# Swapping side chains in a nanobody against ribosomal protein L7Ae/L30e/S12e/Gadd45

The target, ribosomal protein L7Ae/L30e/S12e/Gadd45 from Halanaerobiales: MINDNNNNKMLVGSKQTLKAIKNNEVKKIFLAEDIDQPLKFKILQAVKNNNIPIEIFASKNELGRVCGIDVSAATAALLK

The starting nanobody: EVQLVESGGGTVQPGGSLRLSCEVSGTGLIYYFTGWDRQAPGKQRELVATIDRYGDQLYADSVKGRFAISRDKDKNTVYLEMNNLKPEDTAVYYCDVIYRRIGSRPHPLSWGQGTQVTVSS

A model of the two together, with the target as the first chain:
Amino acid sequence: MINDNNNNKMLVGSKQTLKAIKNNEVKKIFLAEDIDQPLKFKILQAVKNNNIPIEIFASKNELGRVCGIDVSAATAALLK
Amino acid sequence: EVQLVESGGGTVQPGGSLRLSCEVSGTGLIYYFTGWDRQAPGKQRELVATIDRYGDQLYADSVKGRFAISRDKDKNTVYLEMNNLKPEDTAVYYCDVIYRRIGSRPHPLSWGQGTQVTVSS
């Protein structure tokens, strides 16, 4: 859904996404609005500190679906 | 485009209180996150507090219990009530918004010009 032909540069999952942000490897962040508040705070802080483009989805289920996986996703990252 | 007008900064003694205001204006916008960041000299910008479009509030650990964010939807204004202020709260405070233009996919981030808060004895 998000990038079918370019999914080879996509990370799904909060720990992997935060690590990639720290390493300056992220081109764009995807965030589900209904994620846990501590994780939401960390992602928002990282996005603002690094001026990373963000796209927001209404739910973890919707983000999982557009990432093309059978499970929900809290956040995902498109790599540089 | 979106405009952010901050007010309420100033100088107070330790233990004092201030209320920051940010009026957010623009046509055809959905505001996803509106909040406050701060930056002290020589330090990285830090997220202080944010409120989402459903009213859920997030705070930095350093301000929990002392700061309160609130929103007046009728005036498109977000407030930061700062109580029991400490010298380490001294910084420029920026209002920010993550929003989307109706009909568009991107979620831009915009900041105001900032308002100075100084806590000194």
């Amino acid at each position: 859904m998000i990038n079918d032909n370019n999914n080879n540069k996509m990370l799904v999952g909060s720990k992997q996404t935060l690590k990639a942000i720290k390493n300056n490897e992220v081109k764009k962040i995807f965030l589900a609005e209904d994620i846990d508040q501590p994780l939401k705070f960390k992602i928002l802080q990282a996005v603002k500190n690094n001026n990373i483009p963000i796209e927001i989805f209404a739910s973890k289920n919707e983000l999982g679906r557009v990432c093309g996986i059978d499970v929900s996703a809290a956040t995902a990252a498109l790599l540089k | 485009e979106v405009q952010l007008v901050e007010s309420g900064g100033g100088t107070v003694q330790p233990g004092g209180s201030l209320r920051l205001s940010c009026e957010v204006s623009g046509t055809g916008l959905i505001y996803y996150f509106t909040g406050w960041d701060r930056q002290a000299p020589g330090k990285q910008r830090e997220l202080v507090a944010t409120i989402d479009r459903y009213g859920d509030q997030l705070y930095a650990d350093s301000v929990k219990g002392r700061f309160a964010i609130s929103r007046d939807k009728d005036k498109n204004t977000v407030y930061l009530e700062m109580n029991n202020l400490k010298p380490e709260d001294t910084a420029v405070y920026y209002c920010d918004v993550i929003y989307r233009r109706i009909g568009s996919r991107p979620h831009p981030l915009s900041w105001g010009q900032g308002t100075q808060v100084t806590v000194s004895s």

The site spans a target helix (Gln37, Lys40, Phe41, Leu44, Gln45, Lys48), a strand (Ile54, Glu55, Ile56) and the loop residue Glu33. The binder meets it with all three CDR loops and part of its framework. Residues are numbered sequentially, without an antibody scheme.

Nothing here is measured; every structure and outcome is computed. Each mutant is built on the current lead, the best design so far, and compared with it.

## Asp56→Tyr and Leu109→Trp

These two swaps are predicted to make the binder less potent than the starting design. In CDR2, Tyr56 rests against target Gln37, which the aspartate only grazes. In CDR3, Trp109 extends leucine's contact with target Lys48 to Val47 and Asn51. However, binder Phe33 loses target Leu31, and binder Leu58 loses target Phe41. The added bulk may disturb the fit elsewhere, though neither swap can be singled out.

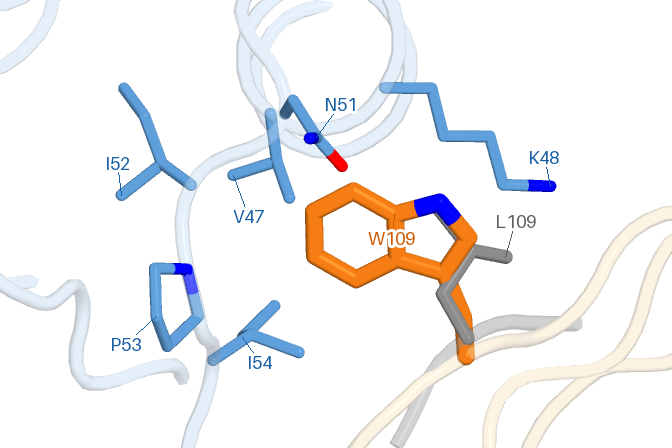
Leu109→Trp near target Val47, Lys48 and Asn51, with the old side chain gray, the new one orange and target residues blue. Dashes in these pictures mark polar contacts in a single prediction; the text counts only contacts that most of the models share.

## Arg53→Tyr and Leu109→Lys

With this pair, predicted binding suffers badly, and no reliable bound arrangement emerges. Tyrosine cannot reproduce the salt bridge from CDR2 Arg53 to target Glu33, and Lys109 would put a positive charge beside target Lys48. Either could contribute.

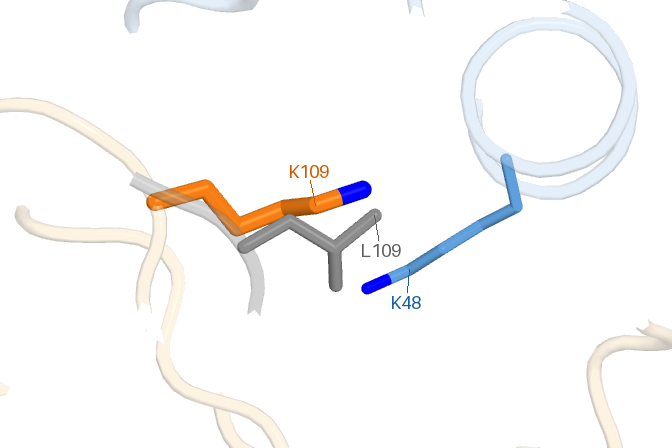
Leu109→Lys beside target Lys48.

## Tyr32→Glu and Asp52→Gly

Swap in both and the modelled nanobody ends up a weaker binder. In CDR1, Tyr32 lies against target Glu33 and Ile56; Glu32 instead meets Glu55 and Ile56, hydrogen-bonding to the latter's backbone. In CDR2, Gly52 gives up aspartate's salt bridge to target Lys40. The binder shifts position, losing Arg53's bridge to target Glu33 and gaining one from Asp37 to target Lys48. An acid between two target glutamates may be unwelcome, but the swaps' effects are entangled.

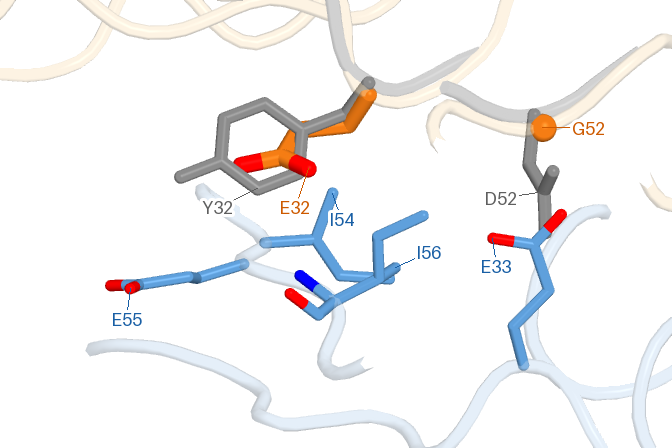
Tyr32→Glu and Asp52→Gly near target Glu33, Glu55 and Ile56, with the old binder laid onto the new pose.

## Asp96→Gly

The computed verdict on Asp96→Gly is strongly detrimental. This CDR3 aspartate lies against target Lys48 and forms a salt bridge with it. Glycine offers neither charge nor side chain, and the mutant has no dependable docking position. The charge pair is probably an anchor, although glycine may also loosen the loop.

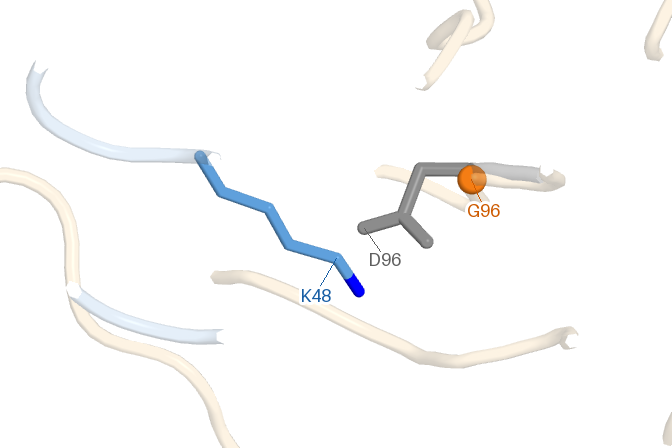
Asp96→Gly and target Lys48, with the mutant laid onto the earlier design's pose.

## His107→Trp

The His107→Trp mutant should, by prediction, bind less avidly than the current lead. Both CDR3 rings cover target Ile54, Glu55 and Ile56, but tryptophan lacks histidine's hydrogen bond to the Ile56 backbone. That loss plausibly outweighs a new salt bridge between binder Asp37 and target Lys48.

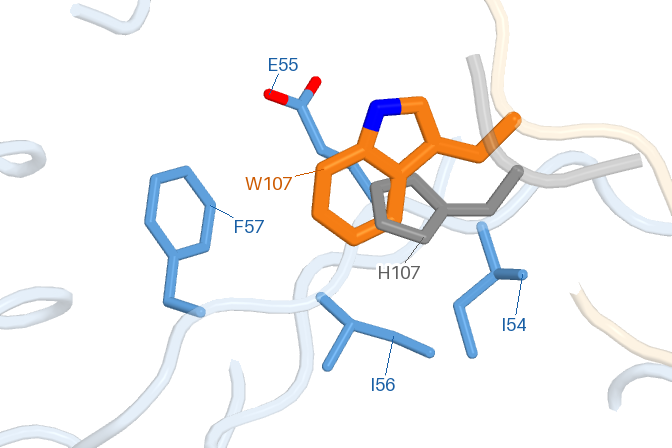
His107→Trp along target Ile54 to Phe57.

## Pro106→Thr

Within CDR3, Pro106→Thr increases predicted affinity, and this mutant becomes the current lead. Neither residue makes a lasting target contact here, but framework Trp111 now reaches target Lys48. The benefit may be indirect: removing proline's backbone constraint could let the loop settle better.

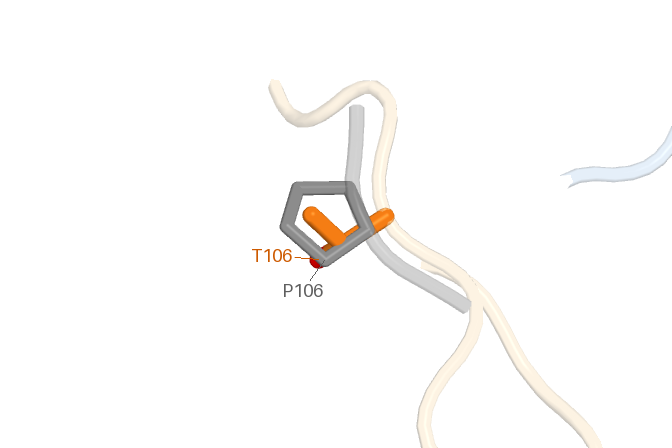
Pro106→Thr, with no target residue close enough to be drawn.

## His107→Tyr

His107→Tyr is expected to leave the binder about as potent as the current lead, and is not kept. Tyrosine preserves histidine's contacts with target Ile54, Glu55 and Ile56, including the hydrogen bond to the Ile56 backbone, which may be why it fares better than tryptophan. New contacts from binder Tyr54 to target Glu33 and binder Gln57 to target Gln37 bring no clear gain.

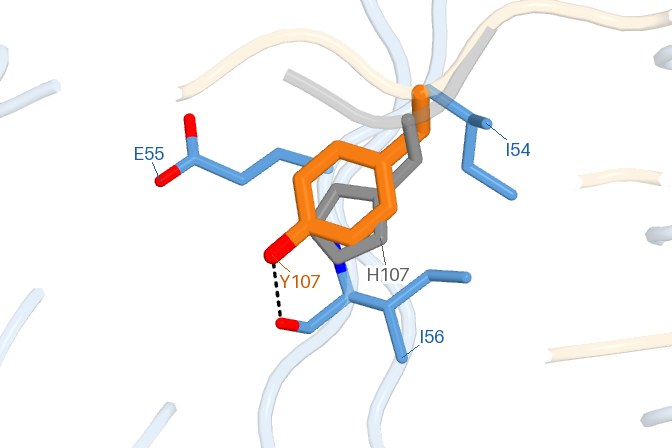
His107→Tyr against target Ile54, Glu55 and Ile56.

## Tyr32→His

With Tyr32→His, modelled binding suffers. Histidine still touches target Ile56, but trades tyrosine's close packing against target Glu33 for a hydrogen bond. Binder Arg105 also gains contacts with the target strand, to no net benefit. The larger ring probably fills this spot better.

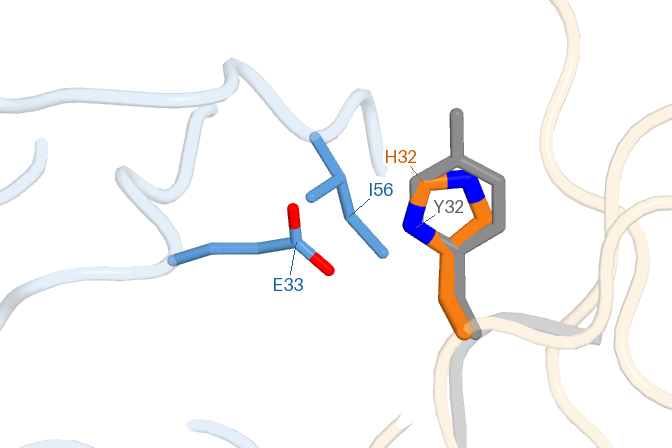
Tyr32→His near target Glu33 and Ile56.

## His107→Tyr and Pro108→Tyr

Swap in two tyrosines and the result is a stronger predicted binder, which becomes the current lead. Tyr107 now pairs backbone to backbone with target Ile54 and lies against Ile54 and Ile56, giving up histidine's Glu55 contact and Ile56 hydrogen bond. Tyr108 rests on target Pro53, where proline had no stable partner.

Elsewhere, binder Ile98 gains target Ile54, and binder Tyr32 and Tyr54 gain contacts with target Glu33. The salt bridges of binder Asp52 and Arg53 disappear, so they seem dispensable in this arrangement. Since His107→Tyr alone is neutral, the gain likely needs Pro108→Tyr, by itself or in partnership.

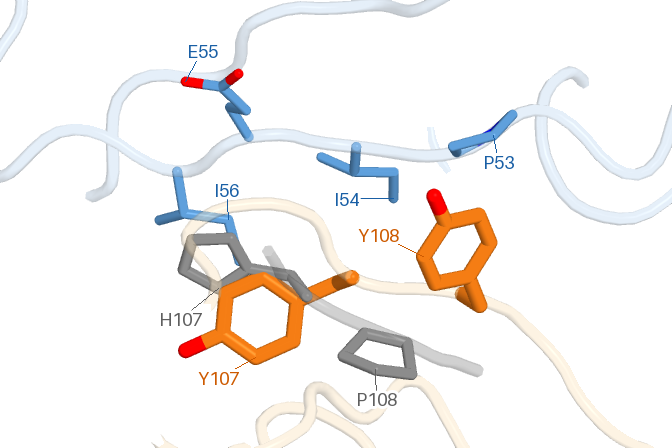
His107→Tyr and Pro108→Tyr along target Pro53 to Ile56.

## Leu109→Asn

Leu109→Asn comes out as detrimental in the prediction. Leucine now touches target Val47 and Lys48, whereas asparagine retains only Lys48. Binder Trp111 also loses target Lys48 and Asn51, although Ile98 picks up Lys48. A polar amide may be a poor partner for the hydrocarbon stem of that lysine.

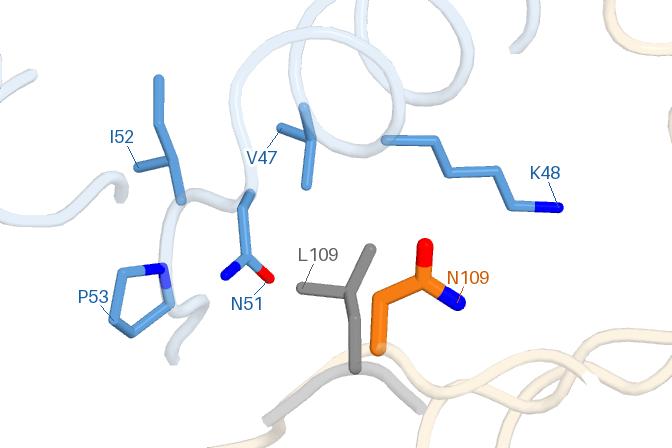
Leu109→Asn near target Val47, Lys48 and Asn51.

## Tyr54→Arg

The Tyr54→Arg mutant is expected to bind much as the current lead does, and is set aside. This CDR2 tyrosine leans on target Glu33 and hydrogen-bonds to it. Arginine hardly reaches the glutamate, despite its complementary charge. Binder Asp52 regains its salt bridge to target Lys40, which may offset the loss.

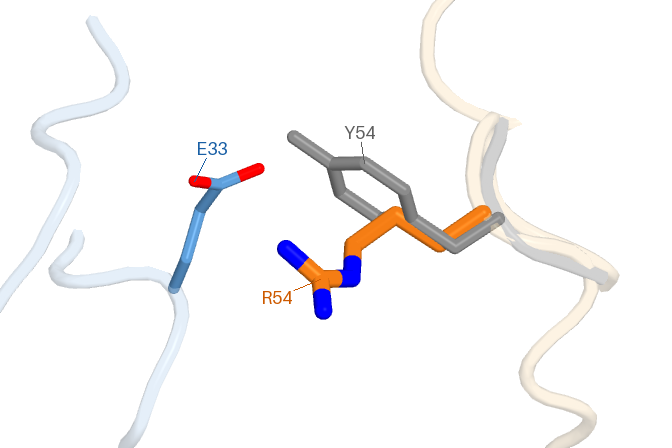
Tyr54→Arg near target Glu33.

## Leu58→Tyr

In CDR2, Leu58→Tyr sharply decreases predicted affinity. Tyrosine keeps leucine's contacts with target Gln37, Lys40 and Phe41, and even adds a hydrogen bond to Lys40. The contacts do not account for the drop; perhaps the ring fits awkwardly against the helix.

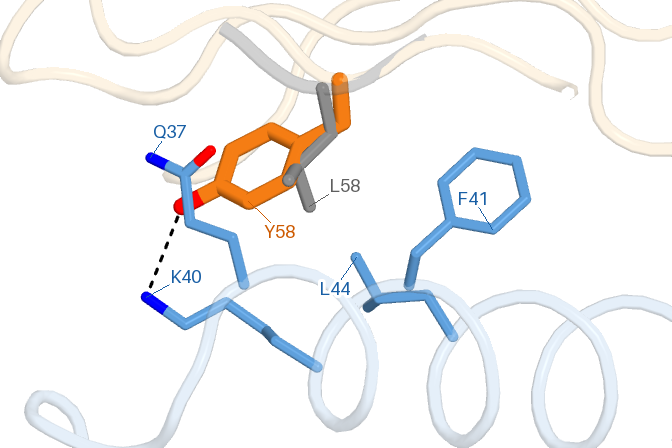
Leu58→Tyr against target Gln37, Lys40, Phe41 and Leu44.

## Tyr54→Lys and Tyr107→Ser

Together these swaps render the binder less potent in the prediction. Lys54 abandons tyrosine's hold on target Glu33. Ser107 keeps the backbone pairing with target Ile54 but no longer covers Ile56. Binder Ile98 and Leu109 also lose target Ile54 and Val47, while Phe33 and Asp52 recover earlier contacts. Arginine's tolerance at 54 casts suspicion on the serine, without isolating it.

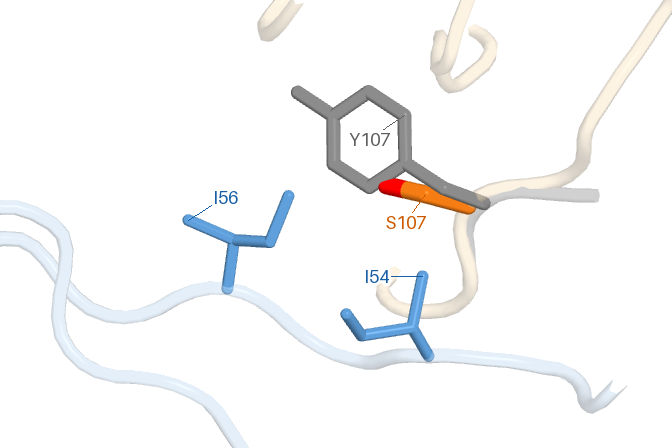
Tyr107→Ser near target Ile54 and Ile56.

## Tyr108→Trp

As for Tyr108→Trp, computed binding suffers severely. Both rings rest on target Pro53, so the contacts leave the result unexplained. One possibility is that the larger indole strains this stretch of CDR3.

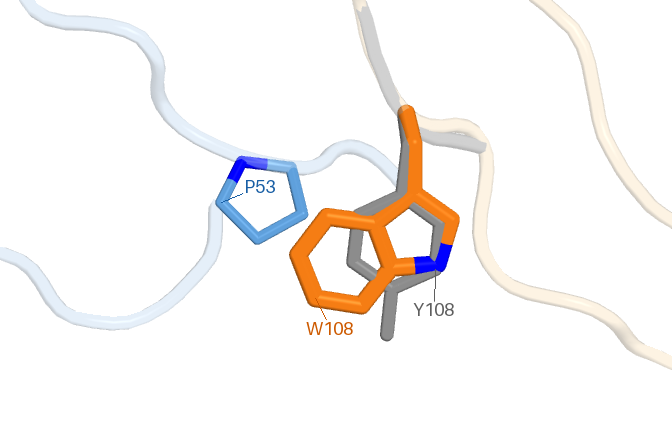
Tyr108→Trp beside target Pro53.

## Phe33→Tyr

Swap in tyrosine for Phe33 and the nanobody is predicted to bind about like the current lead, which stays in place. The CDR1 ring keeps target Leu44 but loses Lys40. Binder Tyr54 stops leaning on target Glu33, while binder Ile98 gains target Lys48. The hydroxyl appears tolerated but unrewarded.

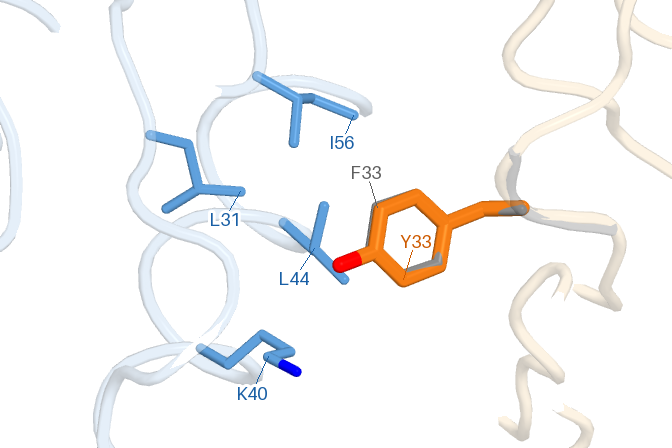
Phe33→Tyr among target Leu31, Lys40, Leu44 and Ile56.

## Tyr54→Val and Arg105→Asn

The computed verdict on this pair is heavily detrimental. Val54 loses tyrosine's contacts with target Glu33. In CDR3, Arg105 lies along target Glu55 and Phe57 and forms a salt bridge with Glu55; asparagine merely touches the glutamate. Because Tyr54→Arg largely gives up Glu33 at little cost, the lost salt bridge is the likelier cause, though the swaps are not separated.

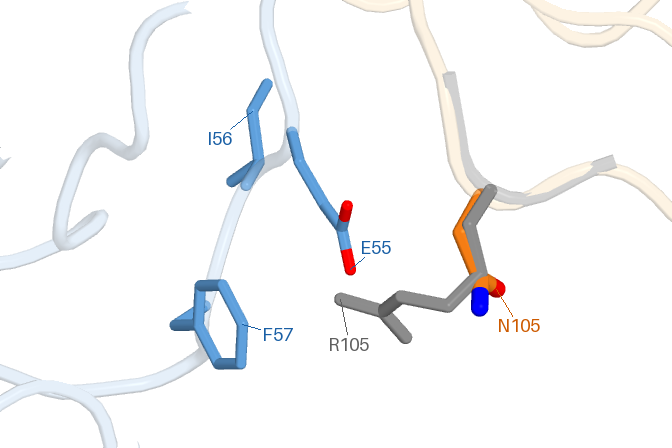
Arg105→Asn near target Glu55, Ile56 and Phe57.

## Leu109→Val

The Leu109→Val mutant should bind about as avidly as the current lead, according to the prediction, and is not carried forward. Like asparagine, valine keeps target Lys48 and loses Val47, so losing Val47 cannot by itself explain asparagine's result. Here binder Trp111 stays on target Lys48 and trades packing for a hydrogen bond at Asn51. Nonpolar character seems to matter more than reach.

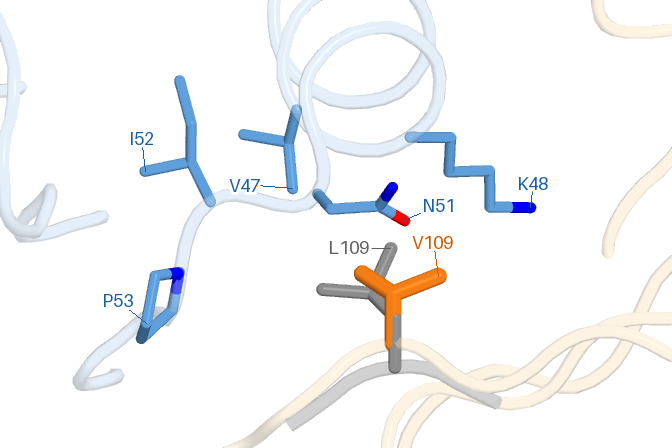
Leu109→Val near target Val47, Lys48 and Asn51.

## Leu58→Val and Arg105→Ser

These changes greatly decrease the binder's predicted affinity. Val58 keeps target Gln37 but loses Lys40 and Phe41, and Ser105 gives up arginine's contacts with Glu55 and Phe57. Binder Tyr32 and Tyr54 also lose their hydrogen bonds to target Glu33. The grip appears to loosen on both helix and strand, and the cost cannot be divided between the swaps.

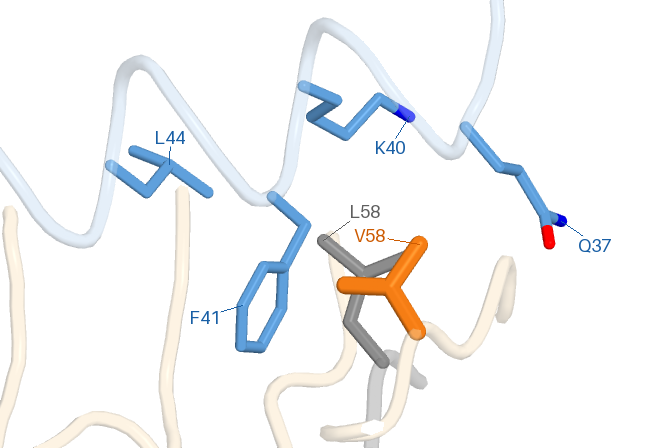
Leu58→Val near target Gln37, Lys40, Phe41 and Leu44.

## What this target wants from a binder

The best design carries Pro106→Thr, His107→Tyr and Pro108→Tyr: EVQLVESGGGTVQPGGSLRLSCEVSGTGLIYYFTGWDRQAPGKQRELVATIDRYGDQLYADSVKGRFAISRDKDKNTVYLEMNNLKPEDTAVYYCDVIYRRIGSRTYYLSWGQGTQVTVSS

It is predicted to bind far better than the starting nanobody, with a confidently modelled interface.

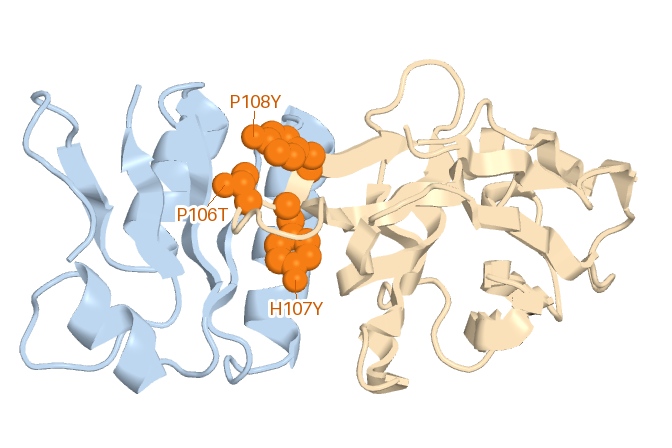
The whole final complex, with the target pale blue, the binder pale orange and side chains that differ from the start as orange spheres.

The predictions favor a CDR3 that lies along the target strand. Binder Tyr107 pairs with the backbone of target Ile54 and covers Ile56, Tyr108 rests on target Pro53, and Ile98 meets target Ile54. Threonine is preferred to proline at 106, and in this design it hydrogen-bonds to target Lys28.

They also favor complementary charges at two places. Target Lys48 takes salt bridges from binder Asp96 and Asp37, with Trp111 and a nonpolar leucine or valine at 109 alongside. Target Glu55 pairs with binder Arg105, although that arginine is only ever replaced together with another residue.

Against the helix, the modelled interface relies on nonpolar side chains: Leu58, with framework Leu47 and Ala60, around target Phe41, and phenylalanine or tyrosine at 33 against target Leu44. Near target Glu33, tyrosine is favored at binder position 32, while 54 accepts tyrosine or arginine.

The predictions argue against removing the acid at 96, placing histidine at 32 or asparagine at 109, and oversizing side chains, as with tyrosine at 58 or tryptophan at 107 or 108. On this surface, an extra contact or hydrogen bond does not guarantee better predicted binding.